Q: The target is a helix-turn-helix protein from Chitinophagaceae: MNNPFEAILSEIGEVKAILKETPTLPTAAQVEIIDRAELCKRLAITEPTAIRWEKKGAIPCFRIGSNVRYNWHSVVSSLENRRVA

The starting antibody Fv, numbered sequentially along each chain, is: VH: DVQLQESGPSLVKPSQTLSLTCSVTGDSGTRLFISWIRKFPGNRLEYMGYVDLDGDTYYNPSLKSRISITRDTSKNQYYLDLNSVTTEDTATYYCANFLGSYWGQGTLVTVSA VL: DIVLTQSPATLSVTPGNSVSLSCRASQSIGEQLHWYQQKSHESPRLLIKFANQLQSGIPSRFSGSGSGTDFTLSINSVETEDFGMYFCQQSYTRNKTFGGGTKLEIK

The predicted pose of the binder on its target:
């Protein structure tokens, strides 16, 4: 008997184990989602520059509908570790 | 790992151009946000400028007429030129990435007759 | 230019004690402030980014706090390896500036 809930729970358990072993989540602000205006303010760049860097893959982003959003910590990590060409 | 290393002359005469190279090795991509920073005698740090991921530059206004930062992405090298140096340009020069998670080891440049 | 004023200029401490280093900006800079350590004969090392984010590989006895104009670097239980210069740096504008530094020395 195939039980899809057991498969899902197993995958969730695997993710939880990875998170427990890896201190990848920083403080209470570890997942901080910001918009482009705030991104530009924090990086001291213009909106056209932010868009160009997104297109080059230097600034990770995602969309909620038509709105572009950023995980701030991912942006900082990407800019420090540099994008692979 | 990314490694940065400055190279260039350790002694430059007044009025000449100081030219330094930052060489990047390791598993980095072909483009970096590279800053040049110098440390004067007496432990004062000055941010000189940067070249960004697009190749666009920003220069400290106090240096704007004398400084040039360029790059050769095929060699993964970044260059600093500082024209018309005086003894007041004697400092240890560093290159660093975006927030300085990687710094070169620094190169002392003395400007003396 | 945004001026960063670090105080004290020199801080003498016995290892094992905790200290706080101050950085004050001449205008609000949000959280766009970073902390560096520089020991003798070494390159600067990033400790704290964006006011309060501990850099990877930096011991947890280091922490940062503050926003706007007043920022603090805290070292809980100072170790002998911690002595050296500490600099704050702002990235709120493209004309990035450093503070004058605080020398942490053994008492």
């Amino acid at each position: 008997m195939n039980n899809p809930f057991e498969a899902i729970l197993s995958e969730i358990g695997e993710v939880k184990a990875i998170l427990k072993e890896t201190p990848t989540l920083p403080t209470a602000a570890q997942v901080e989602i910001i918009d482009r205006a705030e991104l530009c303010k924090r990086l001291a760049i213009t909106e056209p520059t932010a868009i160009r860097w997104e297109k080059k893959g230097a600034i990770p982003c995602f969309r909620i509908g038509s709105n572009v959003r950023y995980n701030w910590h991912s942006v900082v990590s990407s800019l420090e570790n540099r994008r692979v060409a | 790992d990314v490694q940065l290393q400055e190279s260039g002359p350790s002694l430059v005469k007044p009025s000449q151009t100081l030219s330094l190279t930052c060489s990047v090795t390791g598993d980095s991509g072909t483009r970096l946000f590279i800053s040049w920073i110098r440390k004067f005698p007496g432990n004062r740090l000055e941010y000189m400028g940067y070249v960004d991921l697009d190749g666009d530059t920003y220069y400290n206004p106090s240096l704007k007429s004398r400084i040039s930062i360029t790059r050769d992405t095929s060699k993964n090298q970044y260059y600093l030129d500082l024209n018309s140096v005086t003894t007041e340009d004697t400092a240890t020069y560093y290159c660093a990435n975006f927030l300085g998670s990687y710094w070169g080891q620094g190169t002392l440049v003395t400007v003396s007759a | 230019d945004i001026v960063l004023t670090q105080s004290p200029a020199t801080l003498s401490v016995t290892p094992g004690n905790s200290v706080s280093l101050s950085c004050r900006a001449s205008q609000s800079i949000g959280e766009q402030l970073h902390w560096y350590q520089q020991k003798s004969h070494e390159s600067p090392r990033l400790l704290i980014k964006f006011a309060n984010q501990l850099q990877s590989g930096i011991p947890s006895r280091f922490s940062g706090s503050g926003s706007g104009t007043d920022f603090t670097l805290s070292i809980n239980s100072v170790e002998t390896e911690d002595f050296g210069m500490y600099f704050c740096q702002q990235s709120y504008t493209r004309n990035k500036t450093f503070g004058g530094g605080t020398k942490l020395e053994i008492k």

A: All structures and binding changes here come from computation, not measurement.

Q: Heavy-chain Leu32 rests on target Arg82, and light-chain Phe50 on target Trp72 and Val76. How does a variant with heavy-chain L32N and light-chain F50L fare against the parent sequence?

A: It is predicted to fare about equally, so neither substitution is kept. The binder shifts: Asn32 has no stable contact, and Leu50 meets target His73 and Val76. Light-chain Lys49 loses its salt bridge to target Glu80, but new backbone hydrogen bonds to that glutamate may compensate.

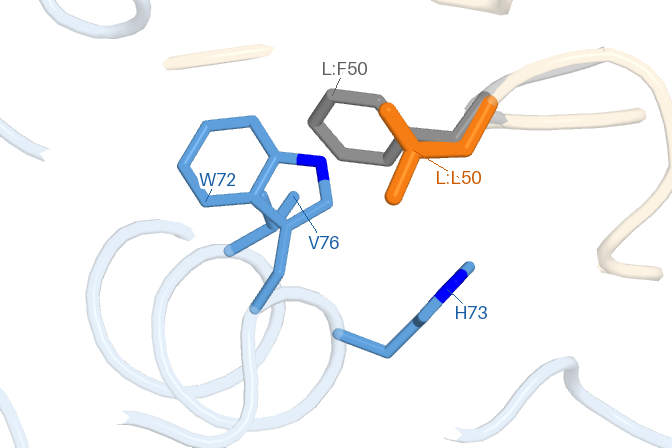
Light-chain F50L near target Trp72, His73 and Val76, with the old binder laid onto the new pose (old side chain gray, new orange, target blue). Each close-up shows one of several predicted models, with close polar atoms joined by dashes; the description keeps to bonds found in a majority of the models.

Q: Heavy-chain Phe98 packs against target Leu43 and Leu79, and Leu99 against target Glu80. Heavy-chain Ser28 grazes target Arg82, and light-chain Thr93 grazes target Ala44. Should heavy-chain S28E, F98L and L99R with light-chain T93I go into affinity maturation?

A: No; predicted binding weakens, and no reliable pose emerges. Shrinking the phenylalanine and placing a charge beside it may spoil a hydrophobic contact, though any of the substitutions could be responsible.

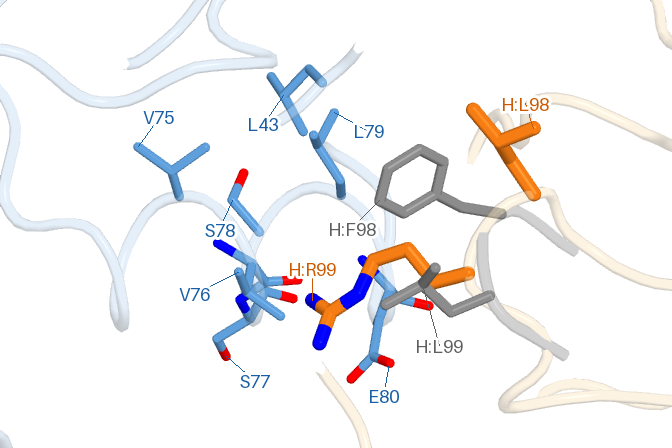
Heavy-chain L99R and F98L, laid onto the earlier pose near target Leu43, Val76, Leu79 and Glu80.

Q: Light-chain Gln53 hydrogen-bonds to target His73. Were the binder to carry light-chain Q53T, plus heavy-chain L32R at the contact with target Arg82, how would it fare?

A: Likely on par with the parent sequence, which stays. In a shifted pose, Thr53 loses the histidine and Arg32 only brushes target Glu80, Asn81 and Arg82. Neither original contact seems essential.

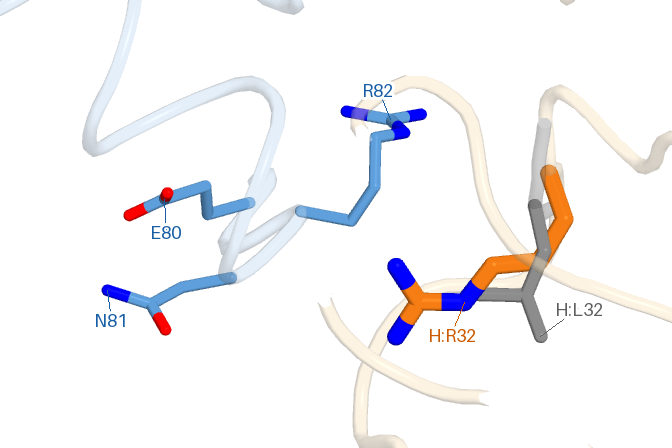
Heavy-chain L32R beside target Glu80, Asn81 and Arg82.

Q: Heavy-chain Leu53 lies against target Trp53. How does heavy-chain L53W fare alongside S28Q, at the faint contact with target Arg82?

A: It fares worse in the prediction and is set aside. No dependable pose is found. A bulky indole might crowd the target's tryptophan, but its effect cannot be separated from that of S28Q.

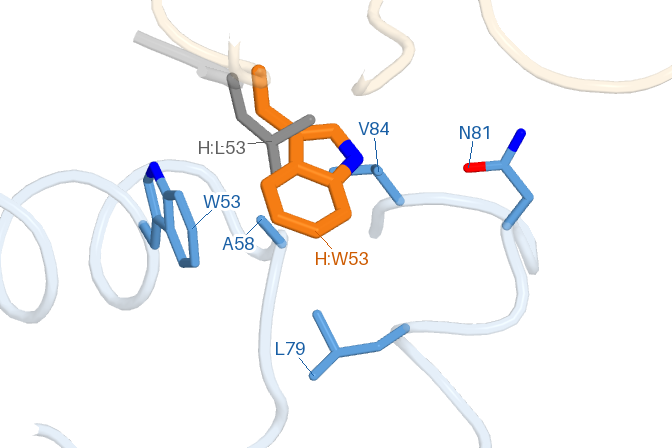
Heavy-chain L53W near target Trp53, Ala58 and Leu79.

Q: Heavy-chain Asp52 touches target Trp53, while Asp54 hydrogen-bonds to that tryptophan and forms salt bridges with target Arg52 and Lys56. Light-chain Gln32 hydrogen-bonds to the backbone of target Arg42. Should heavy-chain D52E and D54Y, S28D near target Arg82, and light-chain Q32D advance?

A: They are optional; predicted binding seems unaffected, and the parent sequence remains. Heavy-chain Glu52 takes over the bonds to target Arg52 and Trp53, while Tyr54 packs against both and Lys56. Moving the carboxylate's role to a neighbor may explain the tolerance. Light-chain Asp32 keeps its packing without the hydrogen bond, and heavy-chain Asp28 makes no lasting contact.

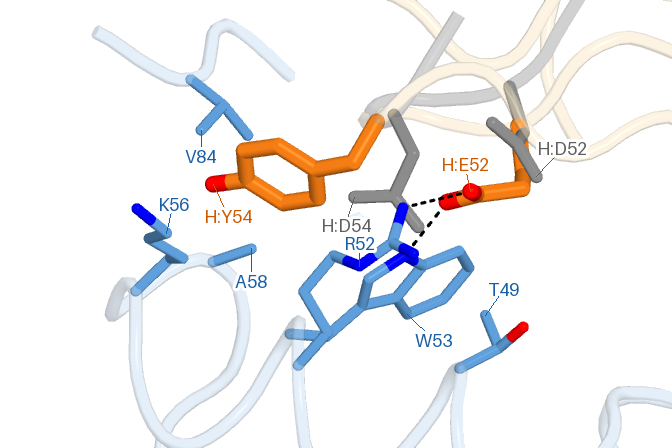
Heavy-chain D54Y and D52E around target Thr49, Arg52, Trp53 and Lys56.

Q: Suppose heavy-chain L53G removes the leucine against target Trp53, and light-chain T93V replaces the threonine skimming target Ala44. How would that fare?

A: Likely worse than the parent sequence, so both are dropped. The model finds no convincing pose. Glycine gives up packing and may loosen the loop, although the valine could also contribute.

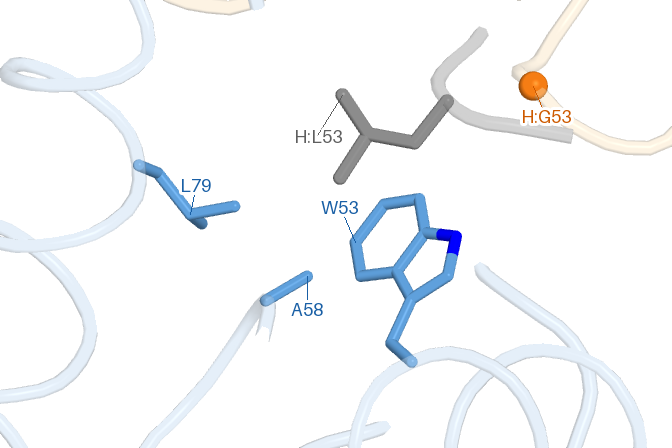
Heavy-chain L53G near target Trp53, Ala58 and Leu79.

Q: Heavy-chain Gly29 has no regular target contact, and Ser101 just reaches target Glu80. How does the heavy-chain G29Q and S101E variant compare?

A: It is predicted to fare worse and is discarded. Its pose is uncertain. The added glutamate could repel target Glu80, or losing glycine could strain the first heavy-chain loop.

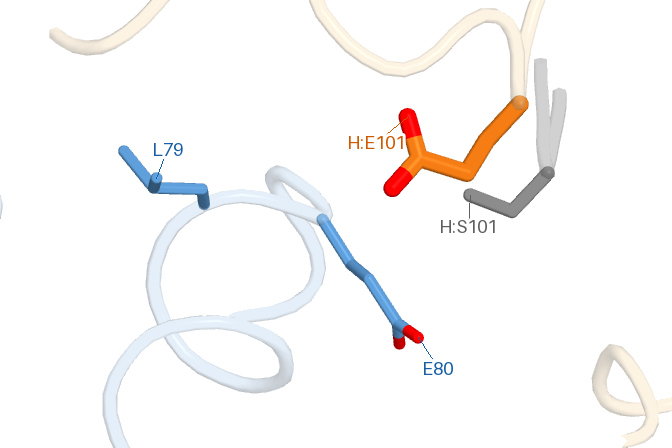
Heavy-chain S101E beside target Leu79 and Glu80.

Q: Heavy-chain Arg31 sits close to target Lys56, and heavy-chain Asp56 lightly touches target Arg52. Should heavy-chain R31N and D56I go forward?

A: Yes; they seem to boost predicted binding, and this variant becomes the parent sequence. Asn31 has no persistent contact, and Ile56 still only grazes the arginine. Relief of repulsion between positive charges is a plausible reason, though the pair changes together.

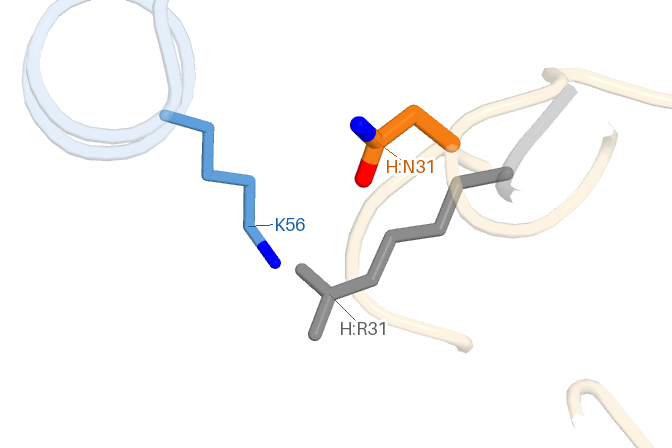
Heavy-chain R31N near target Lys56.

Q: Heavy-chain Asp54 pairs with target Arg52 and Lys56, and light-chain Lys49 with target Glu80. How would the binder fare with heavy-chain D54W and light-chain K49M?

A: Likely far worse than the parent sequence, which is retained. No trustworthy pose appears. Salt bridges are removed at two separate sites, and unlike the D54Y variant, this one has no heavy-chain Glu52 to compensate.

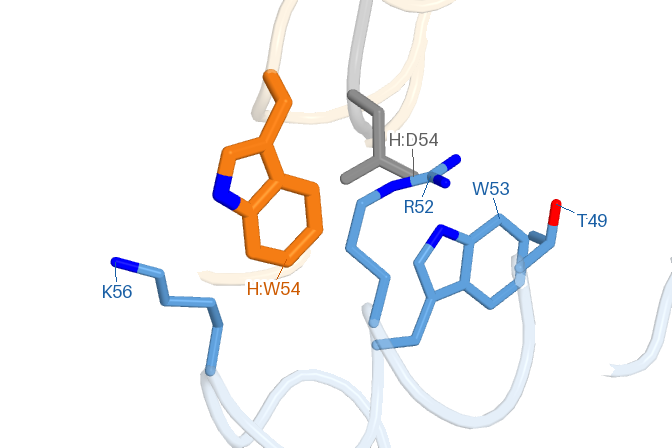
Heavy-chain D54W among target Thr49, Arg52, Trp53 and Lys56.

Q: Heavy-chain Leu32 now brushes target Asn81, and Leu99 packs against target Glu80. How do heavy-chain L32Y and L99Q fare?

A: They fare far worse in the prediction, with no settled pose, and are left out. Position 32 has tolerated other residues, whereas both variants making position 99 polar lose ground. That suggests a need for hydrophobicity at 99, without isolating it.

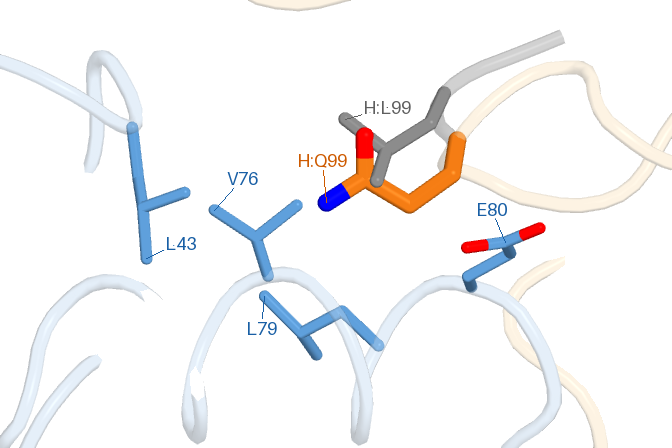
Heavy-chain L99Q near target Leu43, Val76, Leu79 and Glu80.

Q: Heavy-chain Phe33 and Leu53 both contact target Trp53, heavy-chain Ile34 has no steady partner, and light-chain Arg94 grazes target Ala44. Should heavy-chain F33V, I34G and L53P with light-chain R94Q enter maturation?

A: Yes; predicted binding improves greatly, making this the parent sequence. Val33 stays against the tryptophan, Pro53 meets target Lys56, Gln94 packs on target Ala44, and Gly34 remains out of contact. Heavy-chain Tyr50 now reaches target Trp53, while heavy-chain Asp52 takes over from Asp54 in bonding to target Arg52 and Trp53.

Smaller side chains may let the tryptophan settle in, and proline may stiffen the loop in a way glycine and tryptophan cannot. No single substitution can be credited.

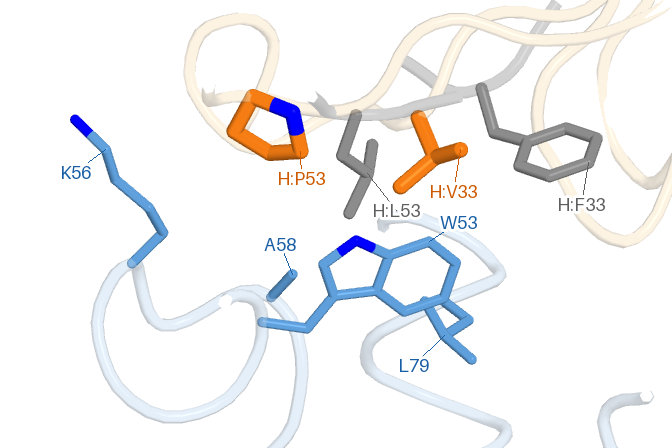
Heavy-chain L53P and F33V around target Trp53, Lys56, Ala58 and Leu79.

Q: Heavy-chain Leu32 now lies against target Asn81, while Gly100 makes no consistent contact. Were the binder to carry heavy-chain L32F and G100L, how would it fare?

A: Likely better than the parent sequence, which it replaces. Neither new side chain holds onto the target, so the effect may come through loop shape. Heavy-chain Asn31 gains packing on target Gly57 and Ala58, and Asp54 regains its salt bridge to target Arg52. Meanwhile, heavy-chain Asn97 loses hydrogen bonds to target Glu80 and Asn81, and Asp27 leaves target Arg83.

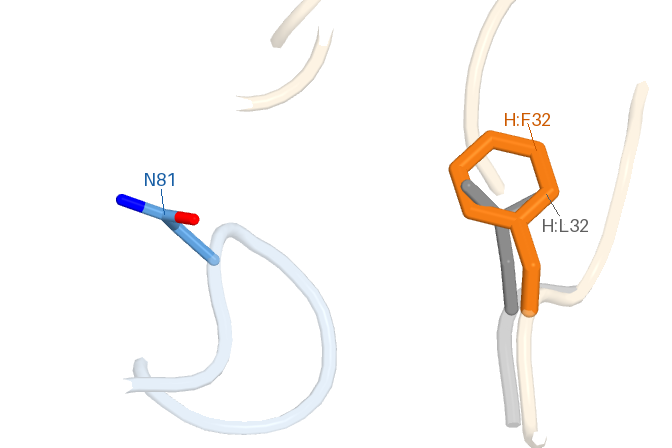
Heavy-chain L32F near target Asn81.

Q: Light-chain Gln32 hydrogen-bonds to the backbone of target Arg42, and Ser91 skims target Arg42 and Ala44. How does the light-chain Q32F and S91Y variant fare?

A: It is predicted to fare far worse and is not adopted. Phe32 still packs on the arginine but cannot hydrogen-bond, and Tyr91 adds little contact. The Q32D variant lost that bond without a predicted penalty, so the bulk of the rings may matter more.

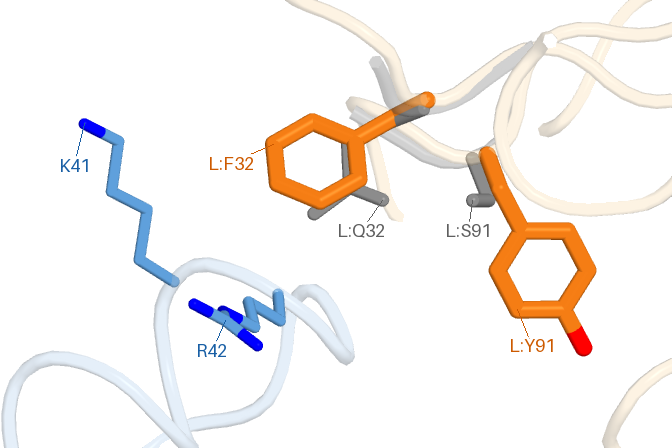
Light-chain Q32F and S91Y beside target Lys41 and Arg42.

Q: Heavy-chain Asp54 forms salt bridges with target Arg52 and Lys56, and Ser101 contacts target Glu80. Should heavy-chain D54V and S101Y be taken forward?

A: No; they seem to undermine predicted binding. Val54 touches both basic residues but cannot pair with their charges, a plausible cost. Tyr101 keeps the glutamate contact, while light-chain Phe50 loses target Val76.

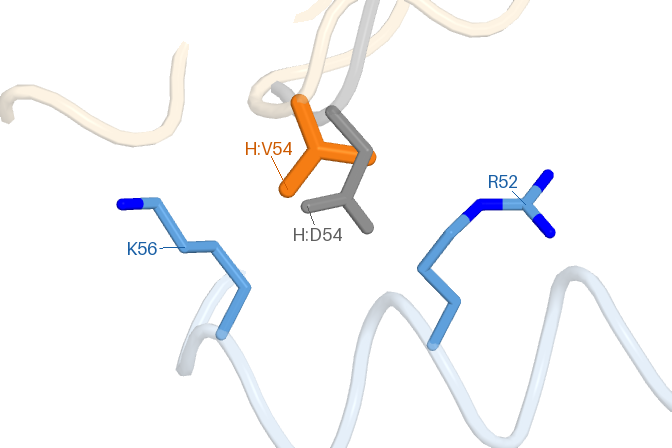
Heavy-chain D54V beside target Arg52 and Lys56.

Q: Heavy-chain Ile56 now packs against target Arg52, and light-chain Gln53 only grazes target His73. How would heavy-chain I56D with light-chain Q53T fare?

A: Likely on par with the parent sequence, so nothing changes. The restored Asp56 forms a salt bridge with the arginine, and Thr53 again loses contact. The extra charge may add little because heavy-chain Asp52 and Asp54 already engage that arginine.

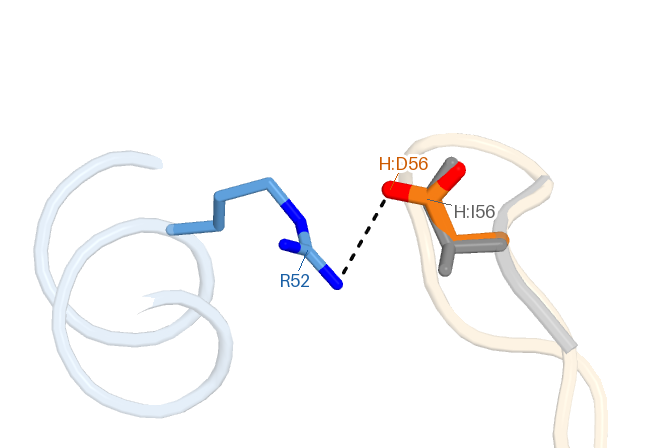
Heavy-chain I56D beside target Arg52.

Q: Which design ranks highest overall?

A: The one carrying heavy-chain R31N, L32F, F33V, I34G, L53P, D56I and G100L with light-chain R94Q. It has a confidently modelled interface and is predicted to bind far better than the start.

Its sequence is: VH: DVQLQESGPSLVKPSQTLSLTCSVTGDSGTNFVGSWIRKFPGNRLEYMGYVDPDGITYYNPSLKSRISITRDTSKNQYYLDLNSVTTEDTATYYCANFLLSYWGQGTLVTVSA VL: DIVLTQSPATLSVTPGNSVSLSCRASQSIGEQLHWYQQKSHESPRLLIKFANQLQSGIPSRFSGSGSGTDFTLSINSVETEDFGMYFCQQSYTQNKTFGGGTKLEIK

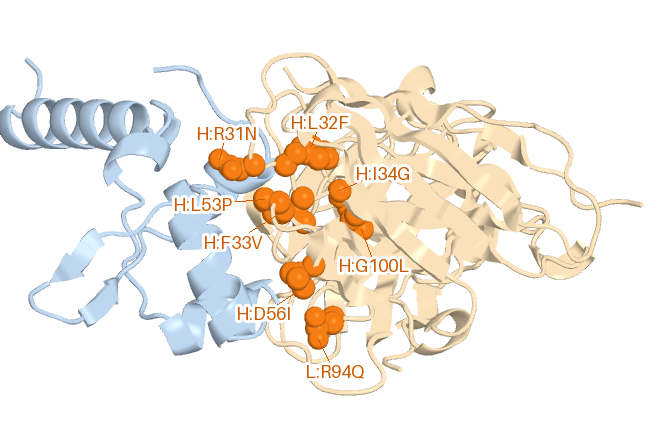
The final complex, with the target pale blue, the binder pale orange and side chains that differ from the start as orange spheres.

Q: What does this target want from a binder?

A: The predictions favor carboxylates at heavy-chain 52 and 54 facing target Arg52 and Lys56, with a neutral residue at heavy-chain 31. Around target Trp53, they favor compact heavy-chain Val33 and Pro53, together with Gly34 and the ring of Tyr50. Hydrophobic heavy-chain Phe98 and Leu99 cover target Leu43, Ile45, Trp53, Val76 and Leu79, and heavy-chain Phe32 and Leu100 may help indirectly.

The favored light chain offers Lys49 to target Glu80, Phe50 to target Trp72 and Val76, and glutamines at 32 and 94 to target Arg42 and Ala44.

The predictions argue against polar residues at heavy-chain 99, an acid at heavy-chain 101, tryptophan or glycine at heavy-chain 53, uncompensated loss of heavy-chain Asp54, and paired aromatics at light-chain 32 and 91. Each preference remains an inference from substitutions made in combination.